Q: What are the target and the starting design, and how do they sit together?

A: The target is a DUF2267 domain-containing protein from Hyphomicrobiales: MDELVDRLVTTVGISREQAELALSNMLGFLKQAGPPDKVAELVERLPGAESVQTPRGGMGGMIGAMAAYNSLTSAGLDMGQIQGVARELIAYAKLHAGDELVNDVVASVPGLNQFA

The binder is a nanobody, numbered sequentially along its chain: QVQLVESGGGLVQSGDSLRLSCTASGRSISDLVMGWYRQAPGKRRELVADIYWNGNTGYADSVKGRFTISRDNTKDTVYLQMNSLKPEDTAVYYCNAFEVAGLRPYWGKGTQVTVSS

Backbone model:
């Protein structure tokens, strides 16, 4: 995950703290929105993803999609930067977990295919 | 555009049950994250429960075990069943729809829930 964070800082043009927050929120979102077995397999295949602390607000350990979006914008990310993080995460996931698993997850989440 | 209309709010006694409904118009809710937020006087609006297109649900710790969110895509309606109500649940309850593809929220105008002791 440090490699991906470095890549986000360079490519998306955000701070290291912003990149870590974005990754944390997006992994938390995938755990809610995607098929549980495929998302778990994806996380297992990503170097260091299991050590990423996902947001655990007052939602019984999970953050809502709207709350995740608000967290990122409050931290200073604009919509283009949020979308840039999503694209880089998907590309990184394909590199480490393979196209088939990632495409299955992407196909299961409305609107995510625009980043693949 | 999505328009959200809440109903079912009211004044109830501690321990009572109440069911909120939110009906969407303008588009199907089948690909939206639907949710209920609430705002008590002097407090920030907080997420109470949400439900994803895959049926996954999330609940605030303060309502877990007492509230149940559900959706009926054929009626473009989402529900919040509120059991064992407490005075702390008193708030305006807002329906929310979140379109992930466009990163776009939609809000209802809210319905008042008041729980007297």
């Amino acid at each position: 995950m440090d490699e991906l964070v470095d890549r986000l800082v360079t490519t998306v043009g955000i701070s290291r703290e912003q990149a870590e927050l974005a990754l944390s929120n997006m992994l938390g979102f995938l755990k809610q929105a995607g098929p549980p077995d495929k998302v778990a397999e994806l996380v297992e295949r990503l170097p260091g993803a299991e050590s990423v602390q996902t947001p655990r607000g007052g939602m019984g350990g999970m953050i809502g999609a709207m709350a995740a979006y608000n967290s990122l914008t409050s931290a200073g990310l604009d919509m283009g930067q949020i979308q840039g993080v999503a694209r880089e995460l998907i590309a990184y996931a394909k590199l480490h977990a393979g196209d088939e698993l990632v495409n299955d997850v992407v196909a299961s989440v409305p609107g995510l295919n625009q980043f693949a | 555009q999505v328009q959200l209309v809440e109903s079912g709010g009211g004044l109830v006694q501690s321990g009572d049950s109440l069911r909120l409904s939110c009906t969407a118009s303008g588009r199907s809710i089948s690909d939206l994250v639907m949710g209920w937020y609430r705002q008590a006087p002097g407090k920030r609006r907080e997420l109470v429960a949400d439900i994803y297109w895959n049926g996954n649900t999330g609940y605030a710790d303060s309502v877990k075990g007492r509230f149940t969110i559900s959706r009926d895509n054929t009626k473009d309606t989402v529900y919040l069943q509120m059991n064992s109500l407490k005075p702390e649940d008193t708030a305006v309850y807002y329906c929310n729809a979140f379109e992930v593809a466009g990163l776009r929220p939609y809000w209802g105008k809210g319905t008042q829930v008041t729980v007297s002791s």

All structures and changes in binding described here are computed predictions, not measurements. The binder's CDR2 lies against the target's F29, Q32 and A33, making hydrogen bonds to the backbone there. CDR3 covers the target's helical A65, M66 and Y69 and reaches M79 and I82, while CDR1 touches the target's A65 and P110. This design is the first parent, meaning the best so far, on which each new design is built and judged.

Q: What does F to K at position 98 do?

A: This CDR3 ring rests on the target's A65, M66 and Y69. The replacement is predicted to weaken binding greatly, and no reliable pose emerges. A charged lysine probably makes a poor cover for this nonpolar patch.

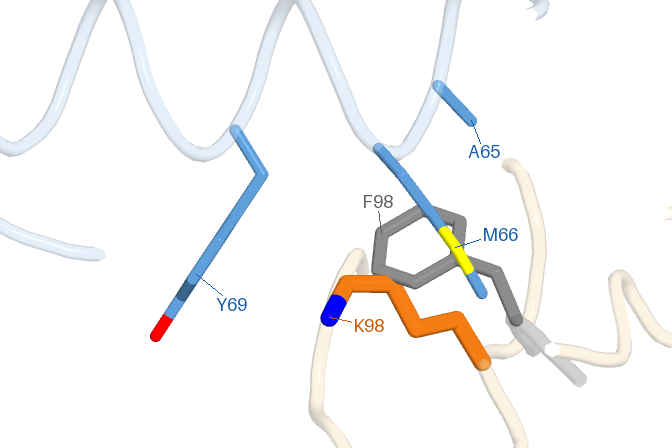
F to K at position 98 beside target A65, M66 and Y69, with the old side chain gray, the new one orange and target residues blue. Here and below, any dashes link polar atoms that lie close in one sampled model; the text counts only contacts that most of the models share.

Q: What about Y to Q at position 52 with N to H at position 56?

A: In CDR2, Y52 packs against the target's F29, Q32 and A33 and hydrogen-bonds to its A65 backbone; N56 bonds to its Q32 backbone. Predicted affinity is lower. H56 keeps its bond, but Q52 loses the target's F29 and A65. Reduced nonpolar packing may be the cost, though the replacements cannot be separated.

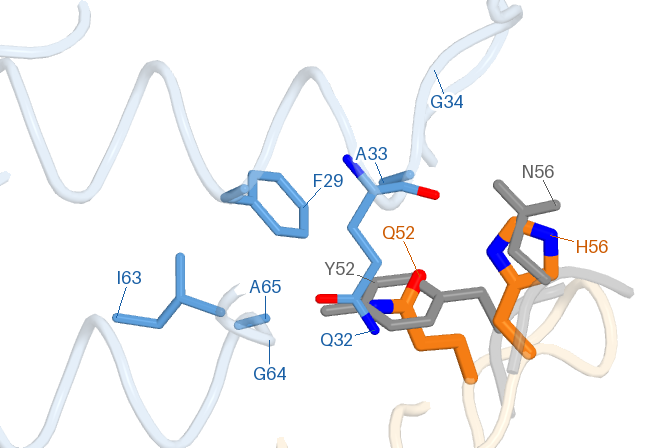
Y to Q at position 52 and N to H at position 56, near target F29, Q32, A33 and A65.

Q: And V to L at position 100?

A: This CDR3 valine touches the target's F29. Predicted binding is essentially unchanged. Leucine adds the target's G111 and L112 and a backbone hydrogen bond with Q114, so more contacts need not bring a gain.

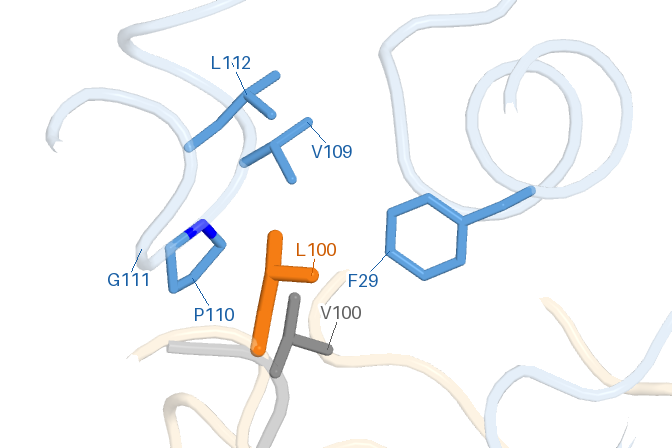
V to L at position 100, with target F29, G111 and L112.

Q: How does W to H at position 53 fare?

A: The CDR2 tryptophan lies on the target's F29, A33, V109 and P110 and bonds to the A33 backbone. Predicted affinity holds about level. Histidine gives up the target's F29 and bonds to its S108 backbone instead, suggesting that a smaller ring suffices.

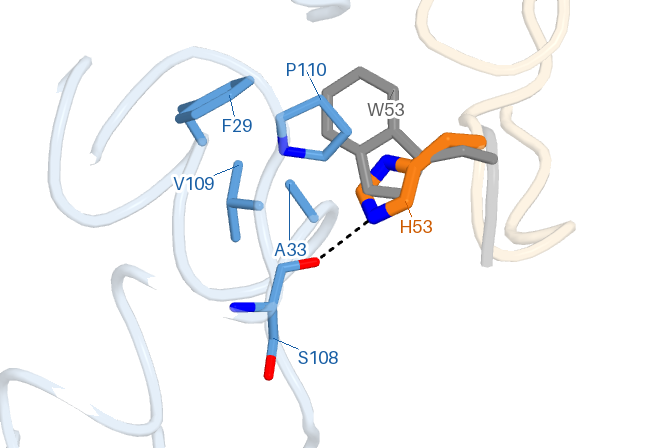
W to H at position 53, with target F29, A33, S108, V109 and P110.

Q: What if Y to H at position 52 accompanies W to H at position 53?

A: Both original rings touch the target's F29 and A33. The pair is predicted to strengthen binding, and this design becomes the parent. H52 retains the target's F29, Q32 and A33 and adds G64, though the A65 bond goes; H53 again bonds to the target's S108. Since H53 alone was neutral, the gain probably comes from H52 or from the two smaller rings fitting together.

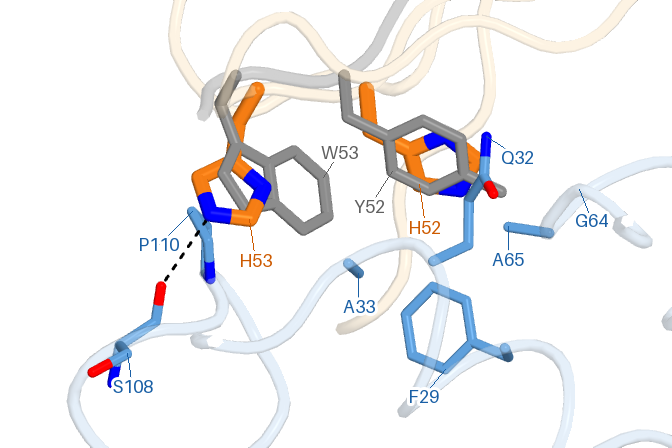
Histidine replacements at positions 52 and 53, with target F29, Q32, A33, G64 and S108.

Q: What comes of Y to F at position 59 with F to R at position 98?

A: Y59 in CDR2 only grazes the target's G58 and M59, whereas F98 covers its A65, M66 and Y69. Predicted affinity falls sharply, with no dependable placement of the binder. The earlier lysine result makes the charge at 98 the likelier cause.

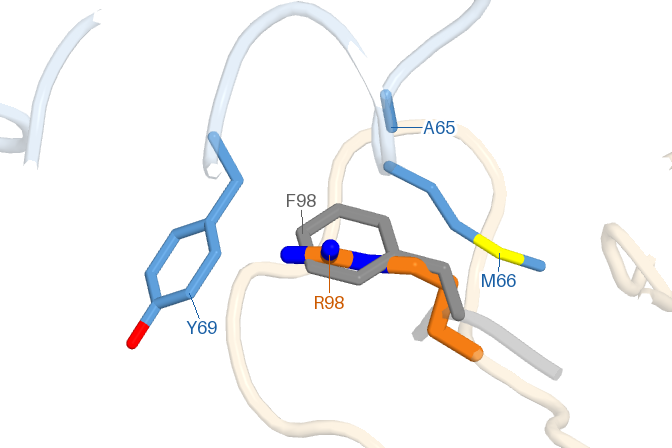
F to R at position 98, with target A65, M66 and Y69.

Q: And A to H at position 101?

A: This CDR3 alanine sits against the target's G111 and Q114. Histidine is predicted to diminish binding. It keeps only Q114, while the binder's V100 takes over the G111 contact. Perhaps the larger side chain shifts the loop unfavorably.

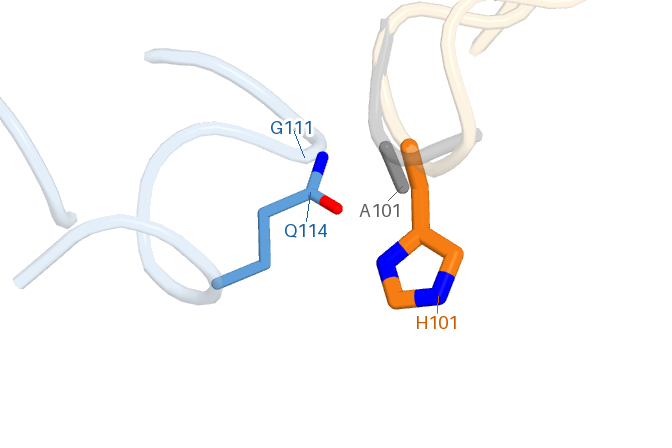
A to H at position 101, with target G111 and Q114.

Q: How about G to L at position 58 with N to H at position 96?

A: G58 in CDR2 brushes the target's Q32 and M59, and N96 in CDR3 touches its M66. Together the replacements are predicted to impair binding. L58 packs against the target's M59 and I63, and H96 stays on M66, so the contacts do not explain the decline.

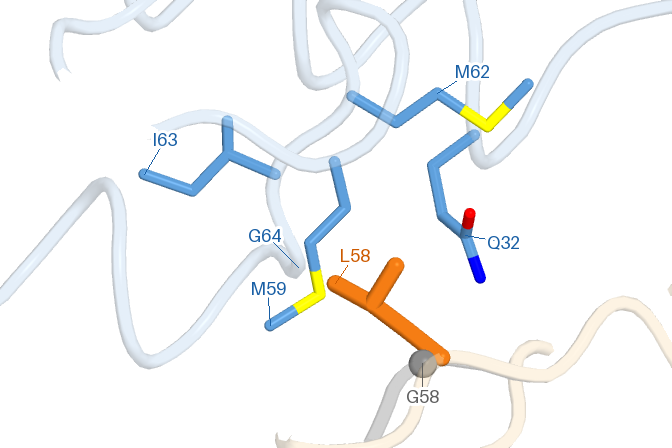
G to L at position 58, with target Q32, M59 and I63.

Q: What happens with F to W at position 98 and A to E at position 101?

A: F98 lies on the target's A65, M66 and Y69, and A101 on its G111 and Q114. A large loss of binding is predicted, and the complex has no trustworthy arrangement. Both replacements add bulk and one adds charge; either could disrupt the fit of CDR3.

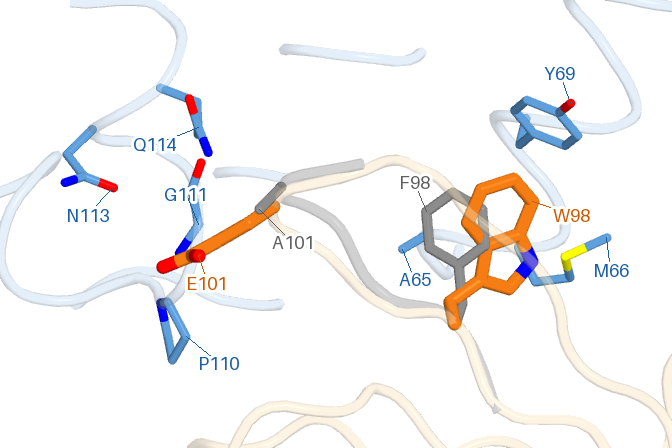
F to W at position 98 and A to E at position 101, laid onto the parent's pose near target M66, Y69, G111 and Q114.

Q: And N to F at position 54 with P to N at position 105?

A: N54 in CDR2 hydrogen-bonds to the backbone of the target's Q32 and A33; P105 in CDR3 rests on its M66 and Y69. Predicted affinity is much lower, and the pose is unresolved. Phenylalanine cannot make those side-chain bonds, and asparagine lacks proline's rigid nonpolar ring, so both are plausible causes.

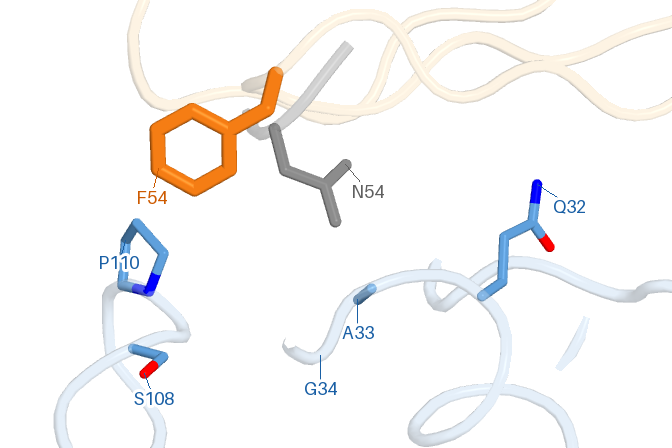
N to F at position 54, with target Q32 and A33.

Q: What about Y to S at position 59 with L to Q at position 103?

A: Y59 hardly meets the target, but L103 in CDR3 nestles among the target's Y69, M79, I82, Q83 and F115. The pair is predicted to weaken binding severely, leaving no credible pose. A polar amide in that mostly hydrophobic pocket is the natural suspect, although serine may contribute.

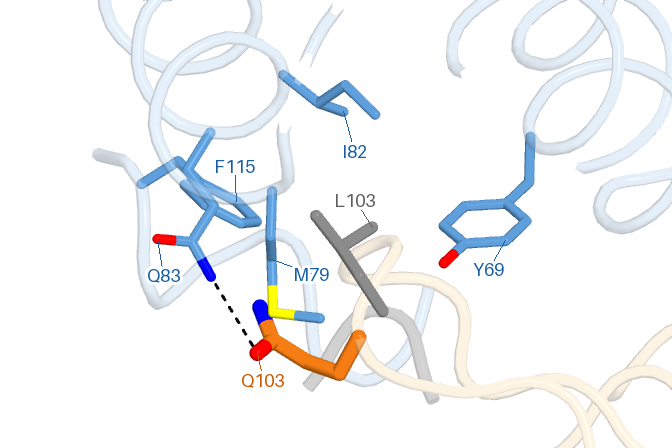
L to Q at position 103, with target Y69, M79, I82, Q83 and F115.

Q: What does V to F at position 33 do?

A: This CDR1 valine touches the target's A65. Phenylalanine is predicted to boost binding and is carried into the new parent. Its ring spans the target's F29, A65 and P110, probably filling nonpolar space that valine leaves open. The binder's D50 also gains a hydrogen bond to the target's Q32.

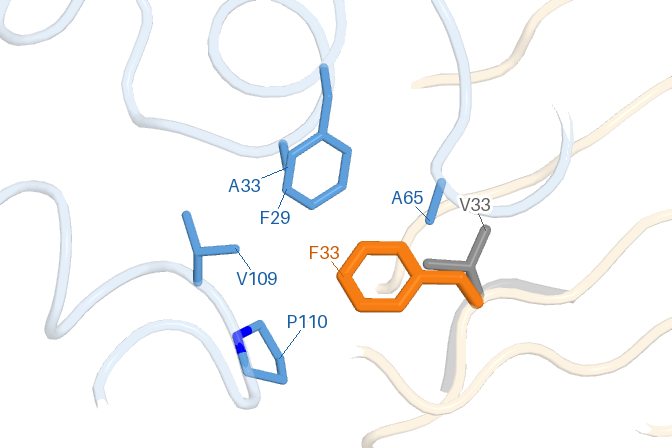
V to F at position 33, with target F29, A65 and P110.

Q: And F to A at position 33?

A: The parent's ring bridges the target's F29, A65 and P110. With alanine, predicted affinity drops steeply and the binder finds no clear placement. The order of alanine, valine and phenylalanine suggests that this site rewards nonpolar volume.

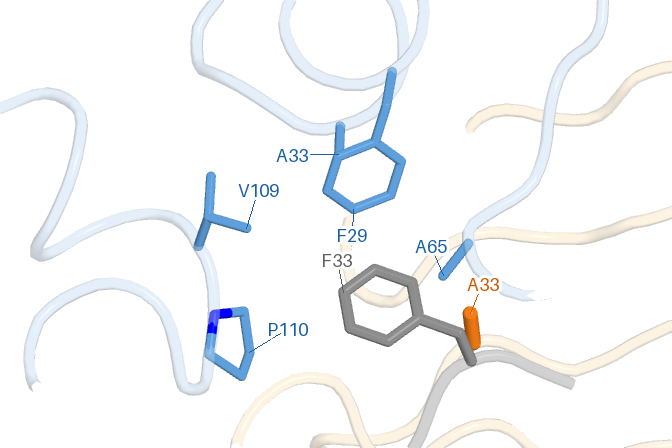
F to A at position 33, with target F29, A65 and P110.

Q: How does F to Y at position 33 fare with F to W at position 98?

A: Both phenylalanines touch the target's A65, with F33 also on its F29 and P110, and F98 on its M66 and Y69. This design is predicted to impair binding greatly and yields no convincing pose. An added hydroxyl or a wider ring may not fit, but neither is tested alone.

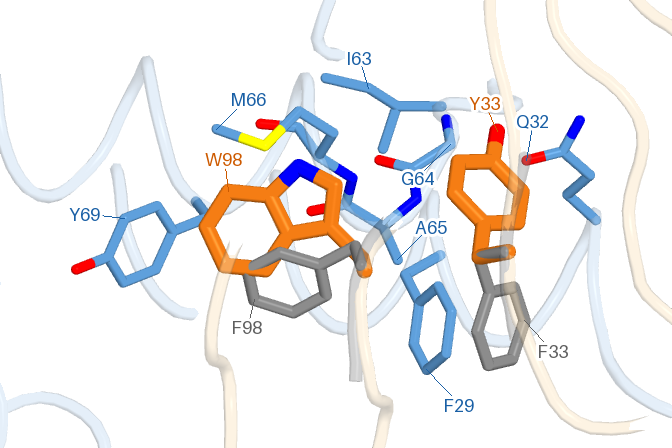
F to Y at position 33 and F to W at position 98, laid onto the parent's pose near target F29, A65, M66 and Y69.

Q: What about N to Y at position 54 with F to N at position 98?

A: N54 bonds to the target's backbone at Q32 and A33, and F98 covers its A65, M66 and Y69. Predicted affinity is far lower, with the pose left uncertain. Putting a ring at a polar site and an amide at a nonpolar one could spoil both.

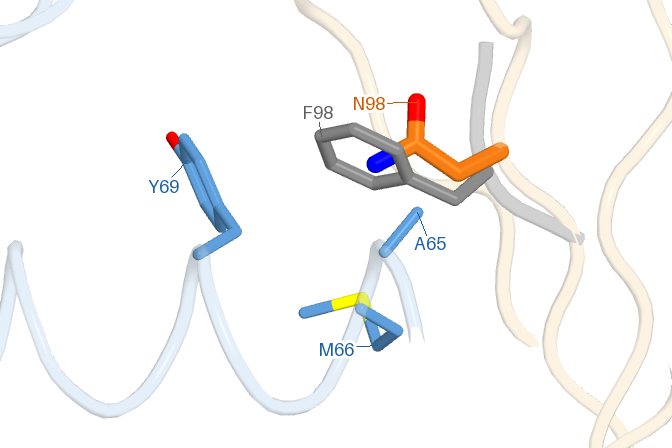
F to N at position 98, laid onto the parent's pose with target A65, M66 and Y69.

Q: And N to D at position 96?

A: The asparagine touches the target's M66. Binding is predicted to stay much the same, so the parent stands. Aspartate keeps that contact, suggesting that its similar shape matters more here than its charge.

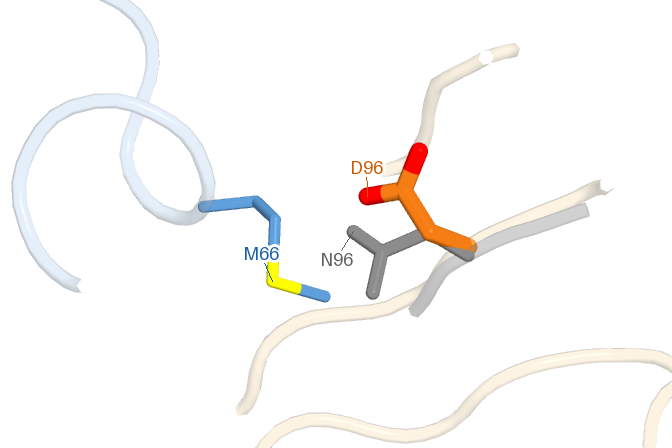
N to D at position 96, with target M66.

Q: What comes of H to I at position 52 with V to L at position 100?

A: In this parent, H52 touches only the target's A33, and V100 its G111. The pair is predicted to improve binding and becomes the parent. I52 packs against the target's Q32, A33 and I63, and L100 against its F29, G111, L112 and F115. The binder's D50 now bonds to the target's G64 backbone instead of Q32. Broader hydrophobic packing probably helps, but L100 was neutral in the starting design, so the gain may depend on I52 or the other changes around it.

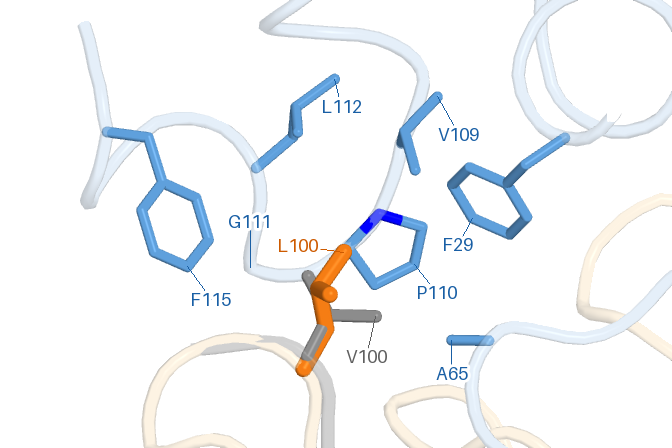
V to L at position 100, with target F29, G111, L112 and F115.

Q: And N to I at position 56?

A: The asparagine hydrogen-bonds to the target's Q32 backbone. Isoleucine is predicted to diminish binding. It only skims the target's Q32 and M62, and the binder's D50 and I52 lose the target's I63. The missing bond may help position CDR2.

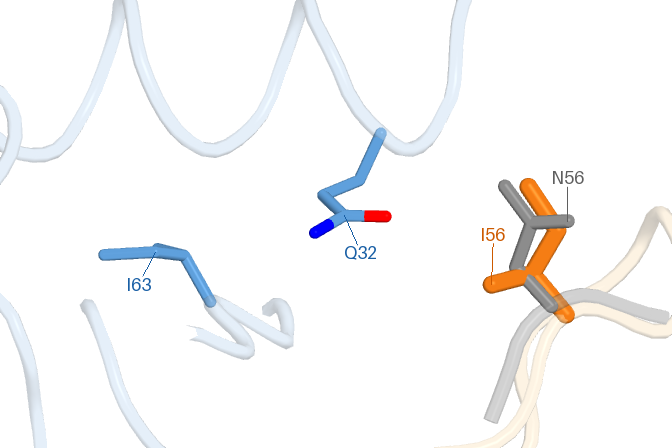
N to I at position 56, with target Q32 and I63.

Q: Which design is best overall?

A: The one with F33, I52, H53 and L100, which has a confidently modelled interface and far higher predicted affinity than the start: QVQLVESGGGLVQSGDSLRLSCTASGRSISDLFMGWYRQAPGKRRELVADIIHNGNTGYADSVKGRFTISRDNTKDTVYLQMNSLKPEDTAVYYCNAFELAGLRPYWGKGTQVTVSS

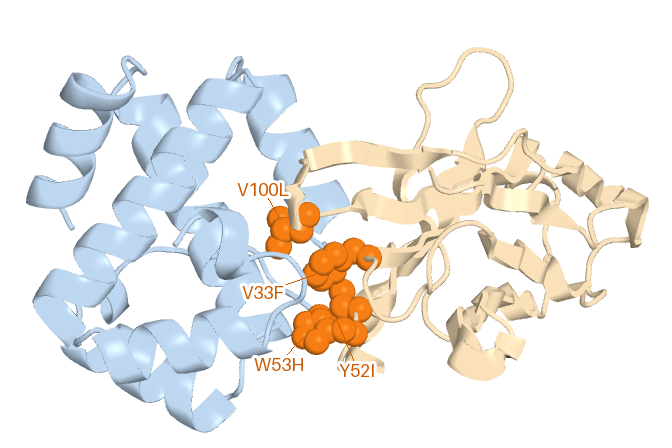
The whole final complex, with the target pale blue, the binder pale orange and side chains that differ from the start as orange spheres.

Q: What does this target want from a binder?

A: The predictions favor a hydrophobic center: phenylalanine at binder position 33 against the target's F29 and A65, and at 98 over its A65, M66 and Y69. On evidence from paired replacements, they also favor leucine at 103 in the pocket by the target's M79, I82 and F115, and isoleucine at 52 together with leucine at 100. Beside this center, they favor asparagines at 54 and 56 bonding to the target's backbone around Q32, with the clearer evidence at 56. Histidine suffices at 53, and 96 accepts asparagine or aspartate.

They disfavor shrinking position 33, enlarging 101, putting a nonpolar residue at 56, and placing positive charge at 98, where every design that loses phenylalanine is predicted to bind far more weakly. Added contacts alone do not assure higher predicted affinity.